Designing an antibody Fv against the toxin RelE

The target is RelE from Pseudomonadota, the toxin of a bacterial toxin-antitoxin addiction module.

Target sequence: MPEKKPLEWSPRAQRNIESIRDYIAVDNPVAAQSVLGEIRRVAESLRNFPMMGHAGERVGTRELVLSKYPYTLIYRLTPKKIGIVAVTHQSRKYLS

Starting Fv: VH: EVQLVESGGGLVKPGGSLKLSCAASGFTFSKFVMSWVRQSPEKRLEWVATINRDGSKKYYPDSVKGRFTISRDNAKNTLYLQMSSLRSDDTAIYYCTRNNYVKNAMVYWGQGTILTVSS VL: DIVVTQSPKFMSTSAGDRVSITCKARQDISYSLNWYQQKPGQSPKLLIYRASNRNTGVPDRFTGSGSGTDFTLTISSVQSEDVADYFCQQNYRLPDTFGAGTKLELK

The predicted pose of the binder on its target:
């Protein structure tokens, strides 16, 4: 059975996560933690199911839409790793 | 307790102008995206405007773009909708709504204020 | 604009019945569909967000399902307080749009 690929978070994806945490935590720190936990859990599932997402808009990327919260994981699948490139909110009108 | 109370509705002739207000209480107003949604006499719901936390971004459907302006005064905990060039099909109940970012939905709605545009 | 089509327009049922209301989007909107309830003389109230998640305080007889283009709101055992208009709403892409509504009445 092939070994699971490592999961890596790009600097952009890390900034996305921090922005999401900070935006929610203004009002509800507990909800912020729950959202971040779900994002990480779903990203980790890609190690077991790397083709779970659909083909992304940008060539070479894949997108996994979270069912519980309005976020999309954008990732690249290479022979060596699964790279999370970005985490985006479904409605960009609420960010910033 | 979250409360949203709209006011300023009334009877206006076509081509007229009117400004709606929504007084917010029970939460930190400046931390929430706010919207206006209207309901026609036929009970059709239509999104009208959304404004981000600091008021720097505003969004409208084509039906009202150029005629309506959403604004907010975070020091007064008040949301506004300035309407101009009013038409008979703007006749509706206008609701103030507070958006929930995590749910991506309009969780809190005010009681509404009635605008009637008629000759 | 993403049109969502709601059916039926009107439903008359008996207390205790199971009823379903459908909402169809013209294009794939993923999970980005909400359901609202509006009782007579009241403002709309959020029932279901992201296709299947009940809002706080919503009874478990209300169930949302579907993704993509086809969505259903099911009431497993209709009660008298469920007499209302029901609306779906997509928020996948601006402008946000609502279905035309379903009026639920008891016989």
């Amino acid at each position: 059975m092939p070994e699971k690929k490592p999961l890596e978070w790009s600097p952009r994806a890390q900034r996305n996560i921090e922005s999401i945490r900070d935006y929610i935590a203004v009002d509800n720190p507990v909800a912020a933690q729950s959202v971040l936990g779900e994002i990480r859990r779903v990203a980790e599932s890609l190690r077991n199911f790397p083709m779970m997402g659909h083909a992304g808009e940008r060539v070479g990327t894949r997108e996994l839409v979270l069912s519980k919260y309005p976020y999309t994981l954008i990732y690249r699948l290479t022979p060596k790793k699964i790279g999370i490139v970005a985490v985006t909110h479904q409605s960009r009108k609420y960010l910033s | 307790e979250v409360q949203l109370v709209e006011s300023g509705g009334g009877l206006v002739k076509p081509g007229g102008s009117l400004k709606l207000s929504c007084a917010a209480s029970g939460f930190t107003f400046s931390k929430f995206v706010m919207s206006w949604v209207r309901q026609s006499p036929e009970k059709r719901l239509e999104w009208v405007a959304t404004i981000n936390r600091d008021g720097s971004k505003k969004y409208y459907p084509d039906s009202v773009k150029g005629r309506f302006t959403i604004s907010r005064d975070n020091a007064k905990n008040t949301l506004y909708l300035q309407m101009s060039s009013l038409r008979s099909d703007d006749t509706a109940i206008y609701y103030c709504t507070r958006n929930n970012y995590v749910k991506n939905a309009m969780v809190y709605w005010g009681q509404g204020t009635i605008l009637t545009v008629s000759s | 604009d993403i049109v969502v089509t709601q059916s039926p327009k009107f439903m008359s049922t008996s207390a205790g019945d199971r009823v379903s209301i459908t909402c169809k989007a013209r294009q794939d909107i993923s999970y980005s569909l909400n359901w609202y309830q509006q009782k007579p003389g009241q403002s709309p109230k959020l029932l279901i967000y992201r296709a299947s998640n009940r809002n706080t305080g919503v009874p478990d007889r209300f169930t949302g399902s579907g993704s993509g283009t086809d969505f259903t709101l099911t009431i497993s055992s209709v009660q008298s307080e469920d007499v209302a208009d029901y609306f779906c709403q997509q928020n996948y892409r601006l402008p946000d749009t609502f279905g035309a509504g379903t009026k639920l009445e008891l016989k």

The site combines helical residues between I20 and V35, the strand and loop residues from V65 to Y71, and the C-terminal stretch from H89 onward. Binder residues carry H: or L: for the heavy or light chain, target residues have no prefix, and numbering is sequential along each chain. All structures and outcomes here are computed by a predictive model, not measured. Each mutant is made from the running best, initially the starting Fv, and its replacements are kept only if it takes that place.

1. L:R50V replaces a CDR-L2 arginine that hydrogen-bonds to the backbone of L66 and S67 and lies against Y69 and P70. This binder is predicted to bind less avidly than the running best. The model cannot place it reliably, but valine may give up those hydrogen bonds with nothing to compensate.

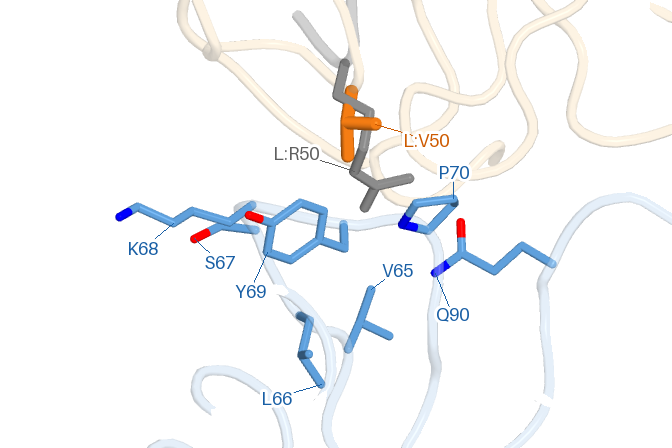
L:R50V beside L66, S67, Y69 and P70, with the old side chain gray, the new one orange and target residues blue. Throughout, dashed lines are the polar contacts of just the one model drawn; only those that persist from model to model count as bonds in the text.

2. L:N53E changes a CDR-L2 asparagine that grazes S67 and K68. In the model, the binder appears to bind less tightly. No dependable pose emerges to explain why a negative charge near K68 fails to help.

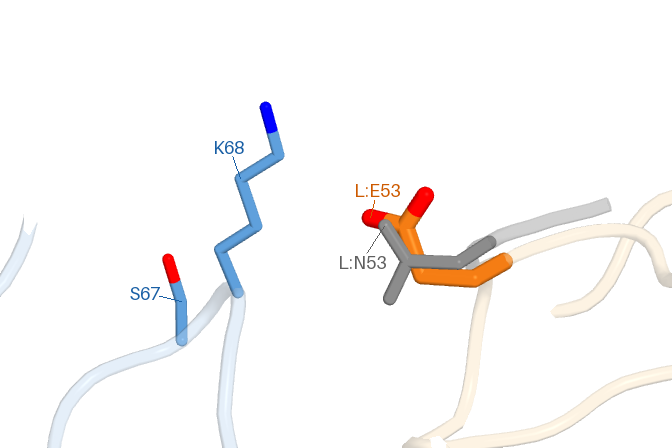
L:N53E with S67 and K68.

3. L:L94V + L:D96N alters CDR-L3 residues that have no lasting target contact. It would seem that the pair leaves predicted affinity far lower. The binder's placement is uncertain, and neither replacement can be blamed alone.

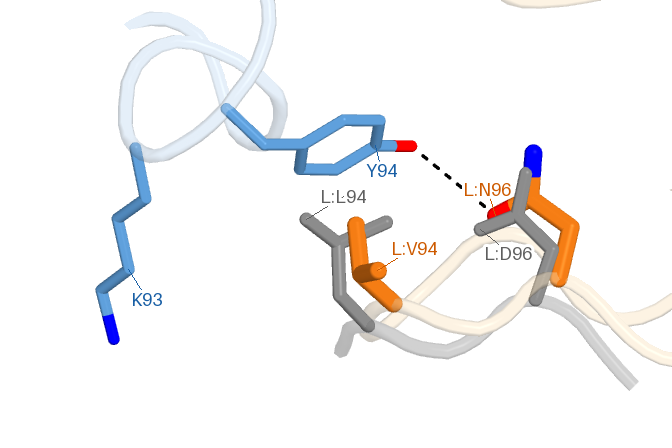
L:L94V + L:D96N with K93 and Y94.

4. H:V102Y + L:L94Y replaces a CDR-H3 valine resting on I24, V35 and Y69, along with the unengaged CDR-L3 leucine. This mutant ranks higher for predicted binding and becomes the running best. H:Y102 keeps the valine's partners and adds A31, L:Y94 meets the target's Y94, and H:R98 gains a salt bridge to D27. The ring at H:102 plausibly covers its hydrophobic patch more fully, though either replacement could be responsible.

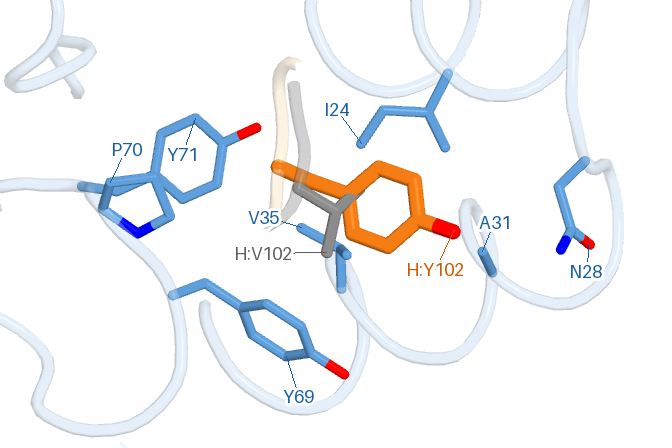
H:V102Y with I24, A31, V35 and Y69.

5. H:Y59G + L:R50A removes a CDR-H2 ring touching L95 and the arginine that now bonds to Q90 and the backbone of L66, S67 and Y69. Predicted affinity goes down sharply. There is no trustworthy pose, but stripping away both large side chains probably costs packing and hydrogen bonding together.

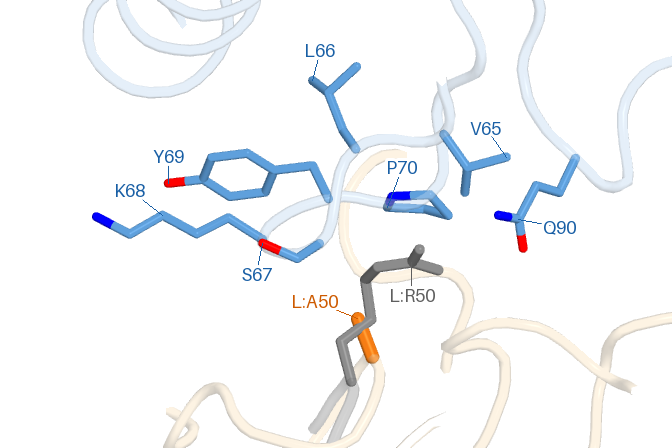
L:R50A with L66, S67, Y69 and Q90.

6. H:N99P puts proline at a CDR-H3 position with no persistent contact. The binder is expected to bind less avidly than the running best. The proline meets Y94, but the pose shifts and L:R50 loses its bonds to L66 and S67. Proline's restricted backbone may reshape the loop.

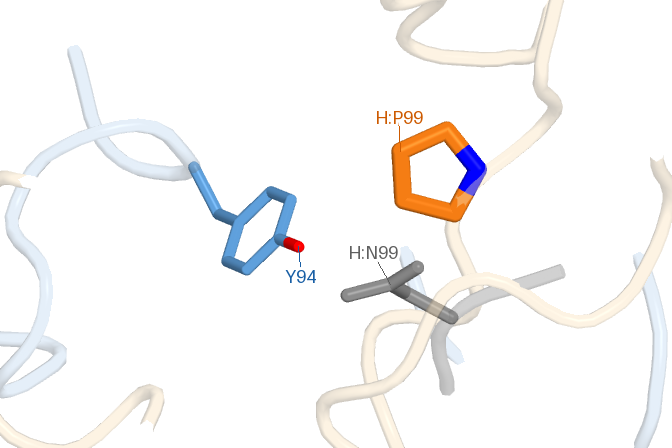
H:N99P with the target's Y94.

7. H:T28L + L:Y94S changes an unengaged CDR-H1 threonine and the CDR-L3 tyrosine lying against the target's Y94. The modelled binder appears to bind much more tightly and becomes the running best. H:L28 only brushes V26, and L:S94 makes no steady contact, but H:F32 gains V26, H:V33 gains Y94 and H:T50 gains K93. The benefit may be indirect, through better seating of the heavy chain, and cannot be assigned to either replacement.

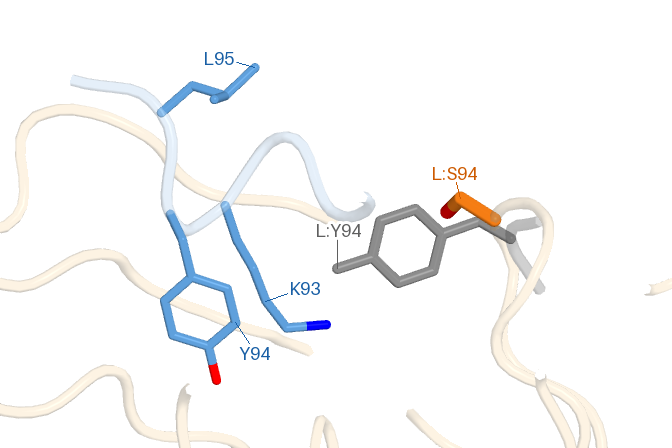
L:Y94S with the target's K93, Y94 and L95.

8. H:V33E + H:R53M replaces a CDR-H1 valine touching K93 and Y94 and a CDR-H2 arginine lying on Y23. It would seem that this leaves computed affinity far lower. Neither new residue holds a contact, and H:Y101 loses I20 and I24. Glutamate may suit the nonpolar parts of K93 and Y94 poorly, despite the lysine's charge, although losing the arginine could matter as much.

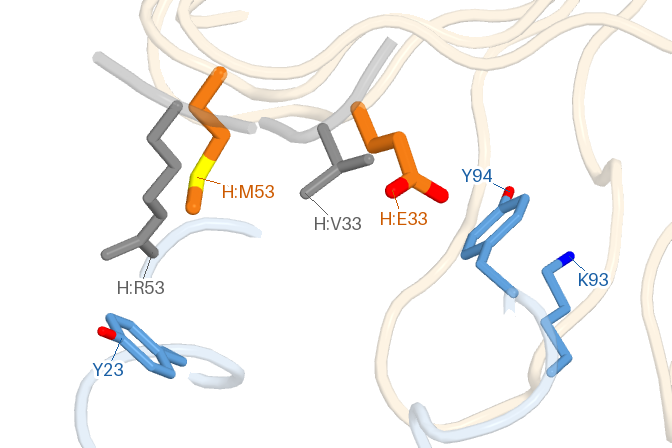
H:V33E + H:R53M with Y23, K93 and Y94.

9. H:Y102R + L:S32A exchanges the tyrosine covering I24, A31, V35, Y69 and Y71, plus a CDR-L1 serine bonded to Q90. Against the running best, this mutant ranks lower for predicted binding. Arginine keeps the aliphatic partners but loses Y69 and Y71, and alanine cannot make the serine's hydrogen bond. Either loss could contribute.

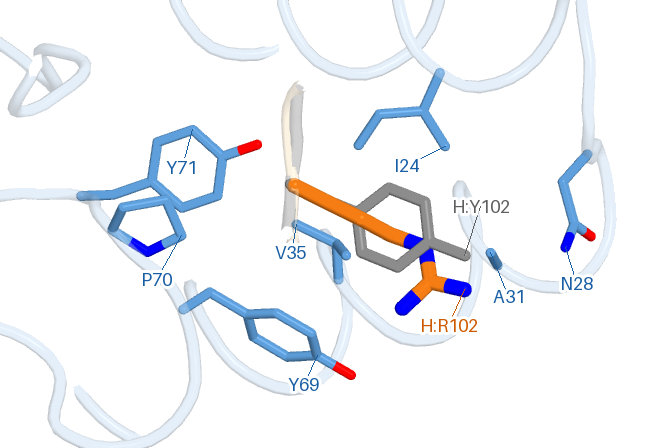
H:Y102R with I24, A31, V35, Y69 and Y71.

10. L:Y31N + L:R50V replaces a CDR-L1 tyrosine resting on S67 and the arginine bonded to Q90 and the backbone of L66, S67 and Y69. Predicted affinity goes up, making this the running best. L:V50 stays against Y69 and P70, while L:N31 bonds to Q90 and the L66 backbone, and L:N53 to the S67 backbone. These neighbours seem to take over the arginine's polar work, which would explain why valine fares better here than alone in mutant 1.

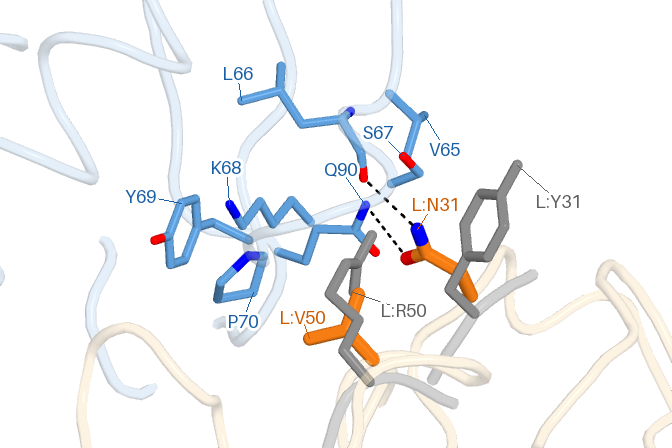
L:Y31N + L:R50V with L66, S67, Y69, P70 and Q90.

11. H:Y102E replaces the ring that covers I24, A31, V35 and Y69 and now hydrogen-bonds to N28. By prediction, this binder should bind less avidly than the running best. Glutamate retains only I24, probably because a smaller, charged side chain matches this largely hydrophobic patch poorly.

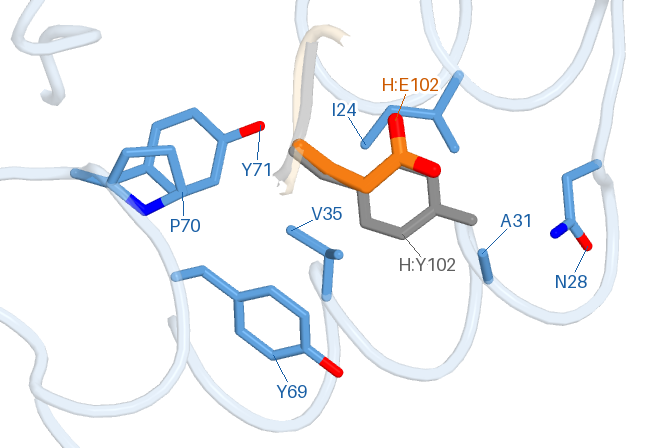
H:Y102E with I24, N28, A31, V35 and Y69.

12. H:R98Y + H:Y101V changes a CDR-H3 arginine skimming D27 and a tyrosine set among I20, Y23, I24, Y71, H89 and Y94. The modelled binder appears to bind much less tightly. H:Y98 finds no stable partner, and H:V101 keeps the backbone bond to H89 but loses I20, I24 and Y71. Valine is probably too short to reach them, though its effect is not isolated.

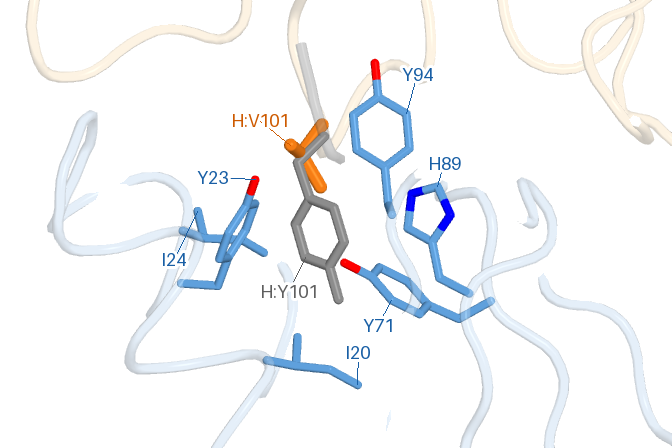
H:Y101V with I20, Y23, I24, Y71 and H89.

13. H:N99F enlarges the asparagine, which now lightly touches K93 and Y94. It would seem that this leaves predicted affinity lower. Phenylalanine settles against Y94, but H:Y102 loses its bond to N28, suggesting that bulk here disturbs the rest of CDR-H3.

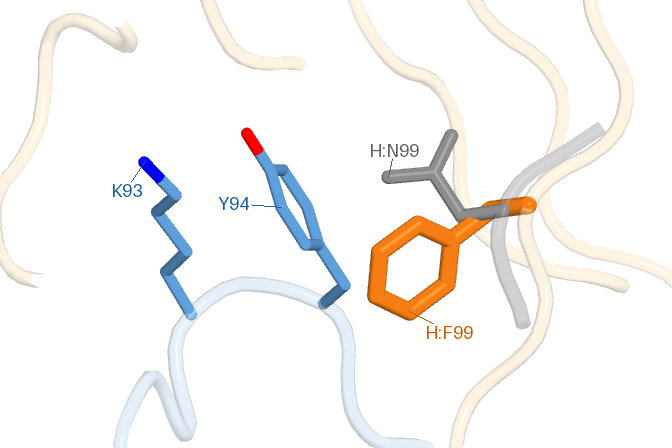
H:N99F with K93 and Y94.

14. L:S30R + L:S52N replaces serines at the edge of the interface, the first grazing V65 and Q90, the second S67. Against the running best, the mutant ranks lower for computed binding. The contacts stay faint, with arginine also brushing the target's H54, so they do not explain the drop.

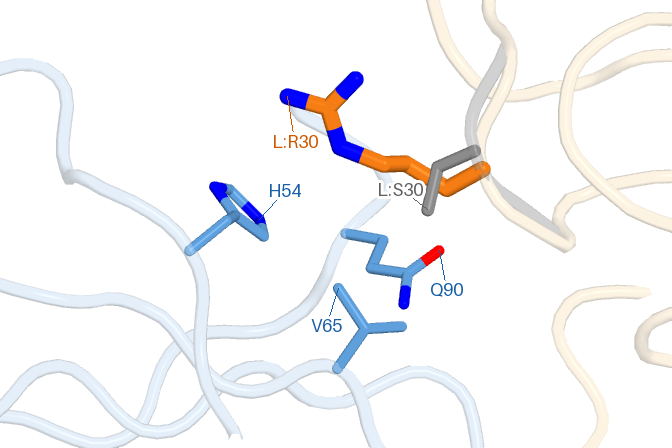
L:S30R with the target's H54, V65 and Q90.

15. H:N99Y + L:Y49W alters the asparagine beside K93 and Y94 and a framework tyrosine just reaching K68. Predicted affinity falls steeply. The new rings meet Y94 and Y69 respectively, but H:Y101 loses Y94, and the bonds from H:Y102 to N28 and L:N53 to S67 disappear. Added bulk may displace more useful contacts, as with mutant 13.

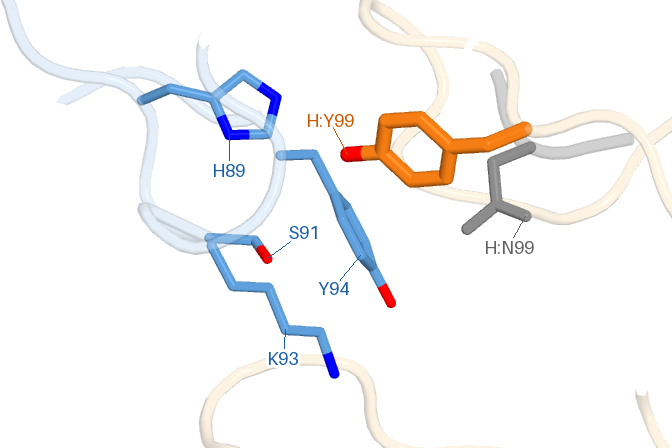
H:N99Y with H89, S91, K93 and Y94.

16. H:V33M lengthens the CDR-H1 valine, which now rests on Y94. This binder is expected to bind more avidly than the running best, and succeeds it. Methionine touches both K93 and Y94, so its flexible, nonpolar chain probably extends the packing without disturbing its neighbours.

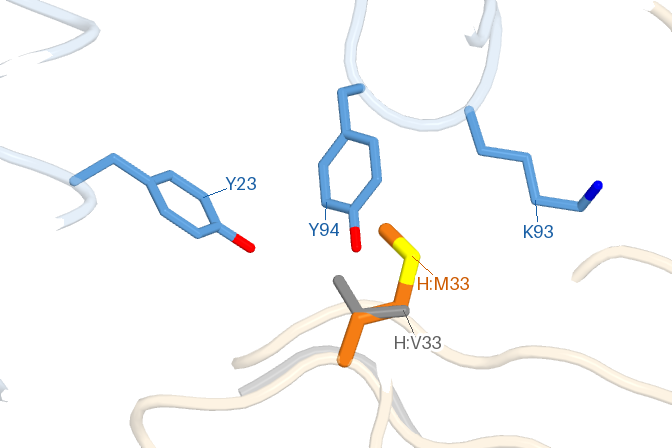
H:V33M with Y23, K93 and Y94.

17. H:Y101W + L:N53Q changes the tyrosine among I20, Y23, I24, Y71, H89 and Y94, and the asparagine that bonds to the S67 backbone and touches K68. In the model, the binder appears to bind far less tightly. Glutamine preserves the asparagine's contacts, whereas tryptophan loses I20, I24 and Y71, and H:M33 and H:T50 lose K93. An oversized ring is the likelier cause, though it is not tested alone.

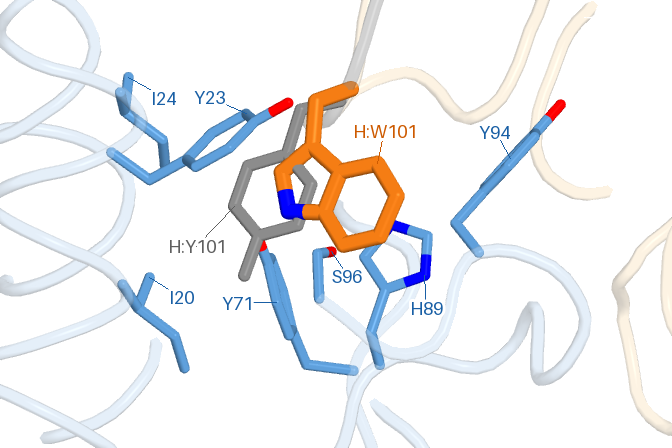
H:Y101W with I20, Y23, I24, Y71 and H89.

18. L:S32A removes the hydroxyl from a serine that now only skims Q90. It would seem that this leaves predicted affinity about where it was, so the running best stands. Alanine skims Q90 too. This hints that H:Y102R drove the loss in mutant 9, although the serine had a hydrogen bond to lose then.

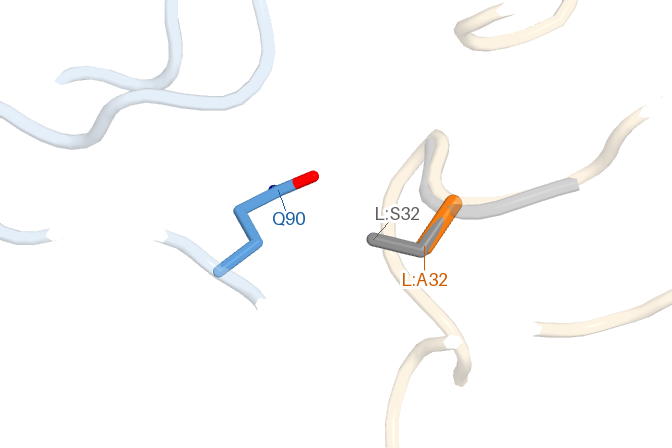
L:S32A with Q90.

The overall best is mutant 16, which is predicted to bind far better than the starting Fv. It carries H:T28L + H:V33M + H:V102Y + L:Y31N + L:R50V + L:L94S.

Final Fv: VH: EVQLVESGGGLVKPGGSLKLSCAASGFLFSKFMMSWVRQSPEKRLEWVATINRDGSKKYYPDSVKGRFTISRDNAKNTLYLQMSSLRSDDTAIYYCTRNNYYKNAMVYWGQGTILTVSS VL: DIVVTQSPKFMSTSAGDRVSITCKARQDISNSLNWYQQKPGQSPKLLIYVASNRNTGVPDRFTGSGSGTDFTLTISSVQSEDVADYFCQQNYRSPDTFGAGTKLELK

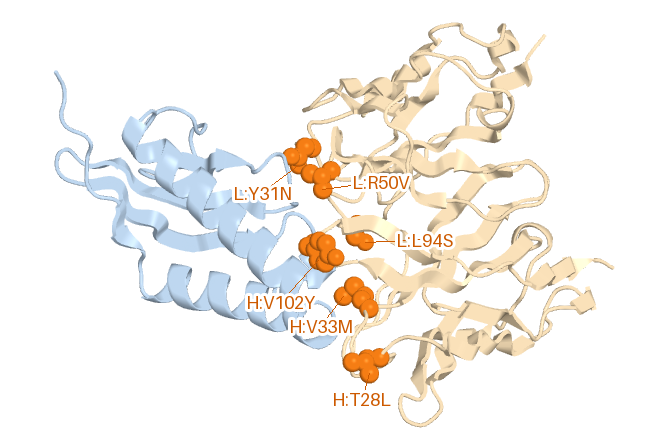
The whole final complex, with the target pale blue, the binder pale orange and side chains that differ from the start as orange spheres.

Against this target, the predictions favor an interface centred on CDR-H3 tyrosines. H:Y101 bridges I20, Y23 and I24 to Y71, H89 and Y94, while H:Y102 covers I24, A31, V35 and Y69 and bonds to N28. Beside them, a flexible nonpolar residue at H:33 suits K93 and Y94, and L:D96 forms a salt bridge with K93 in the final model. The loop from L66 to P70 calls for packing from L:50 and hydrogen bonds to its backbone, supplied by arginine at L:50 or, better, by asparagines at L:31 and L:53 alongside L:V50. Leucine at H:28 and serine at L:94 are favored as a pair.

The predictions argue against proline or aromatic rings at H:99, charged residues at H:102, glutamate at L:53, and removing L:R50 without replacing its hydrogen bonds. On the weaker evidence of paired replacements, they also disfavor valine or tryptophan at H:101 and glutamate at H:33.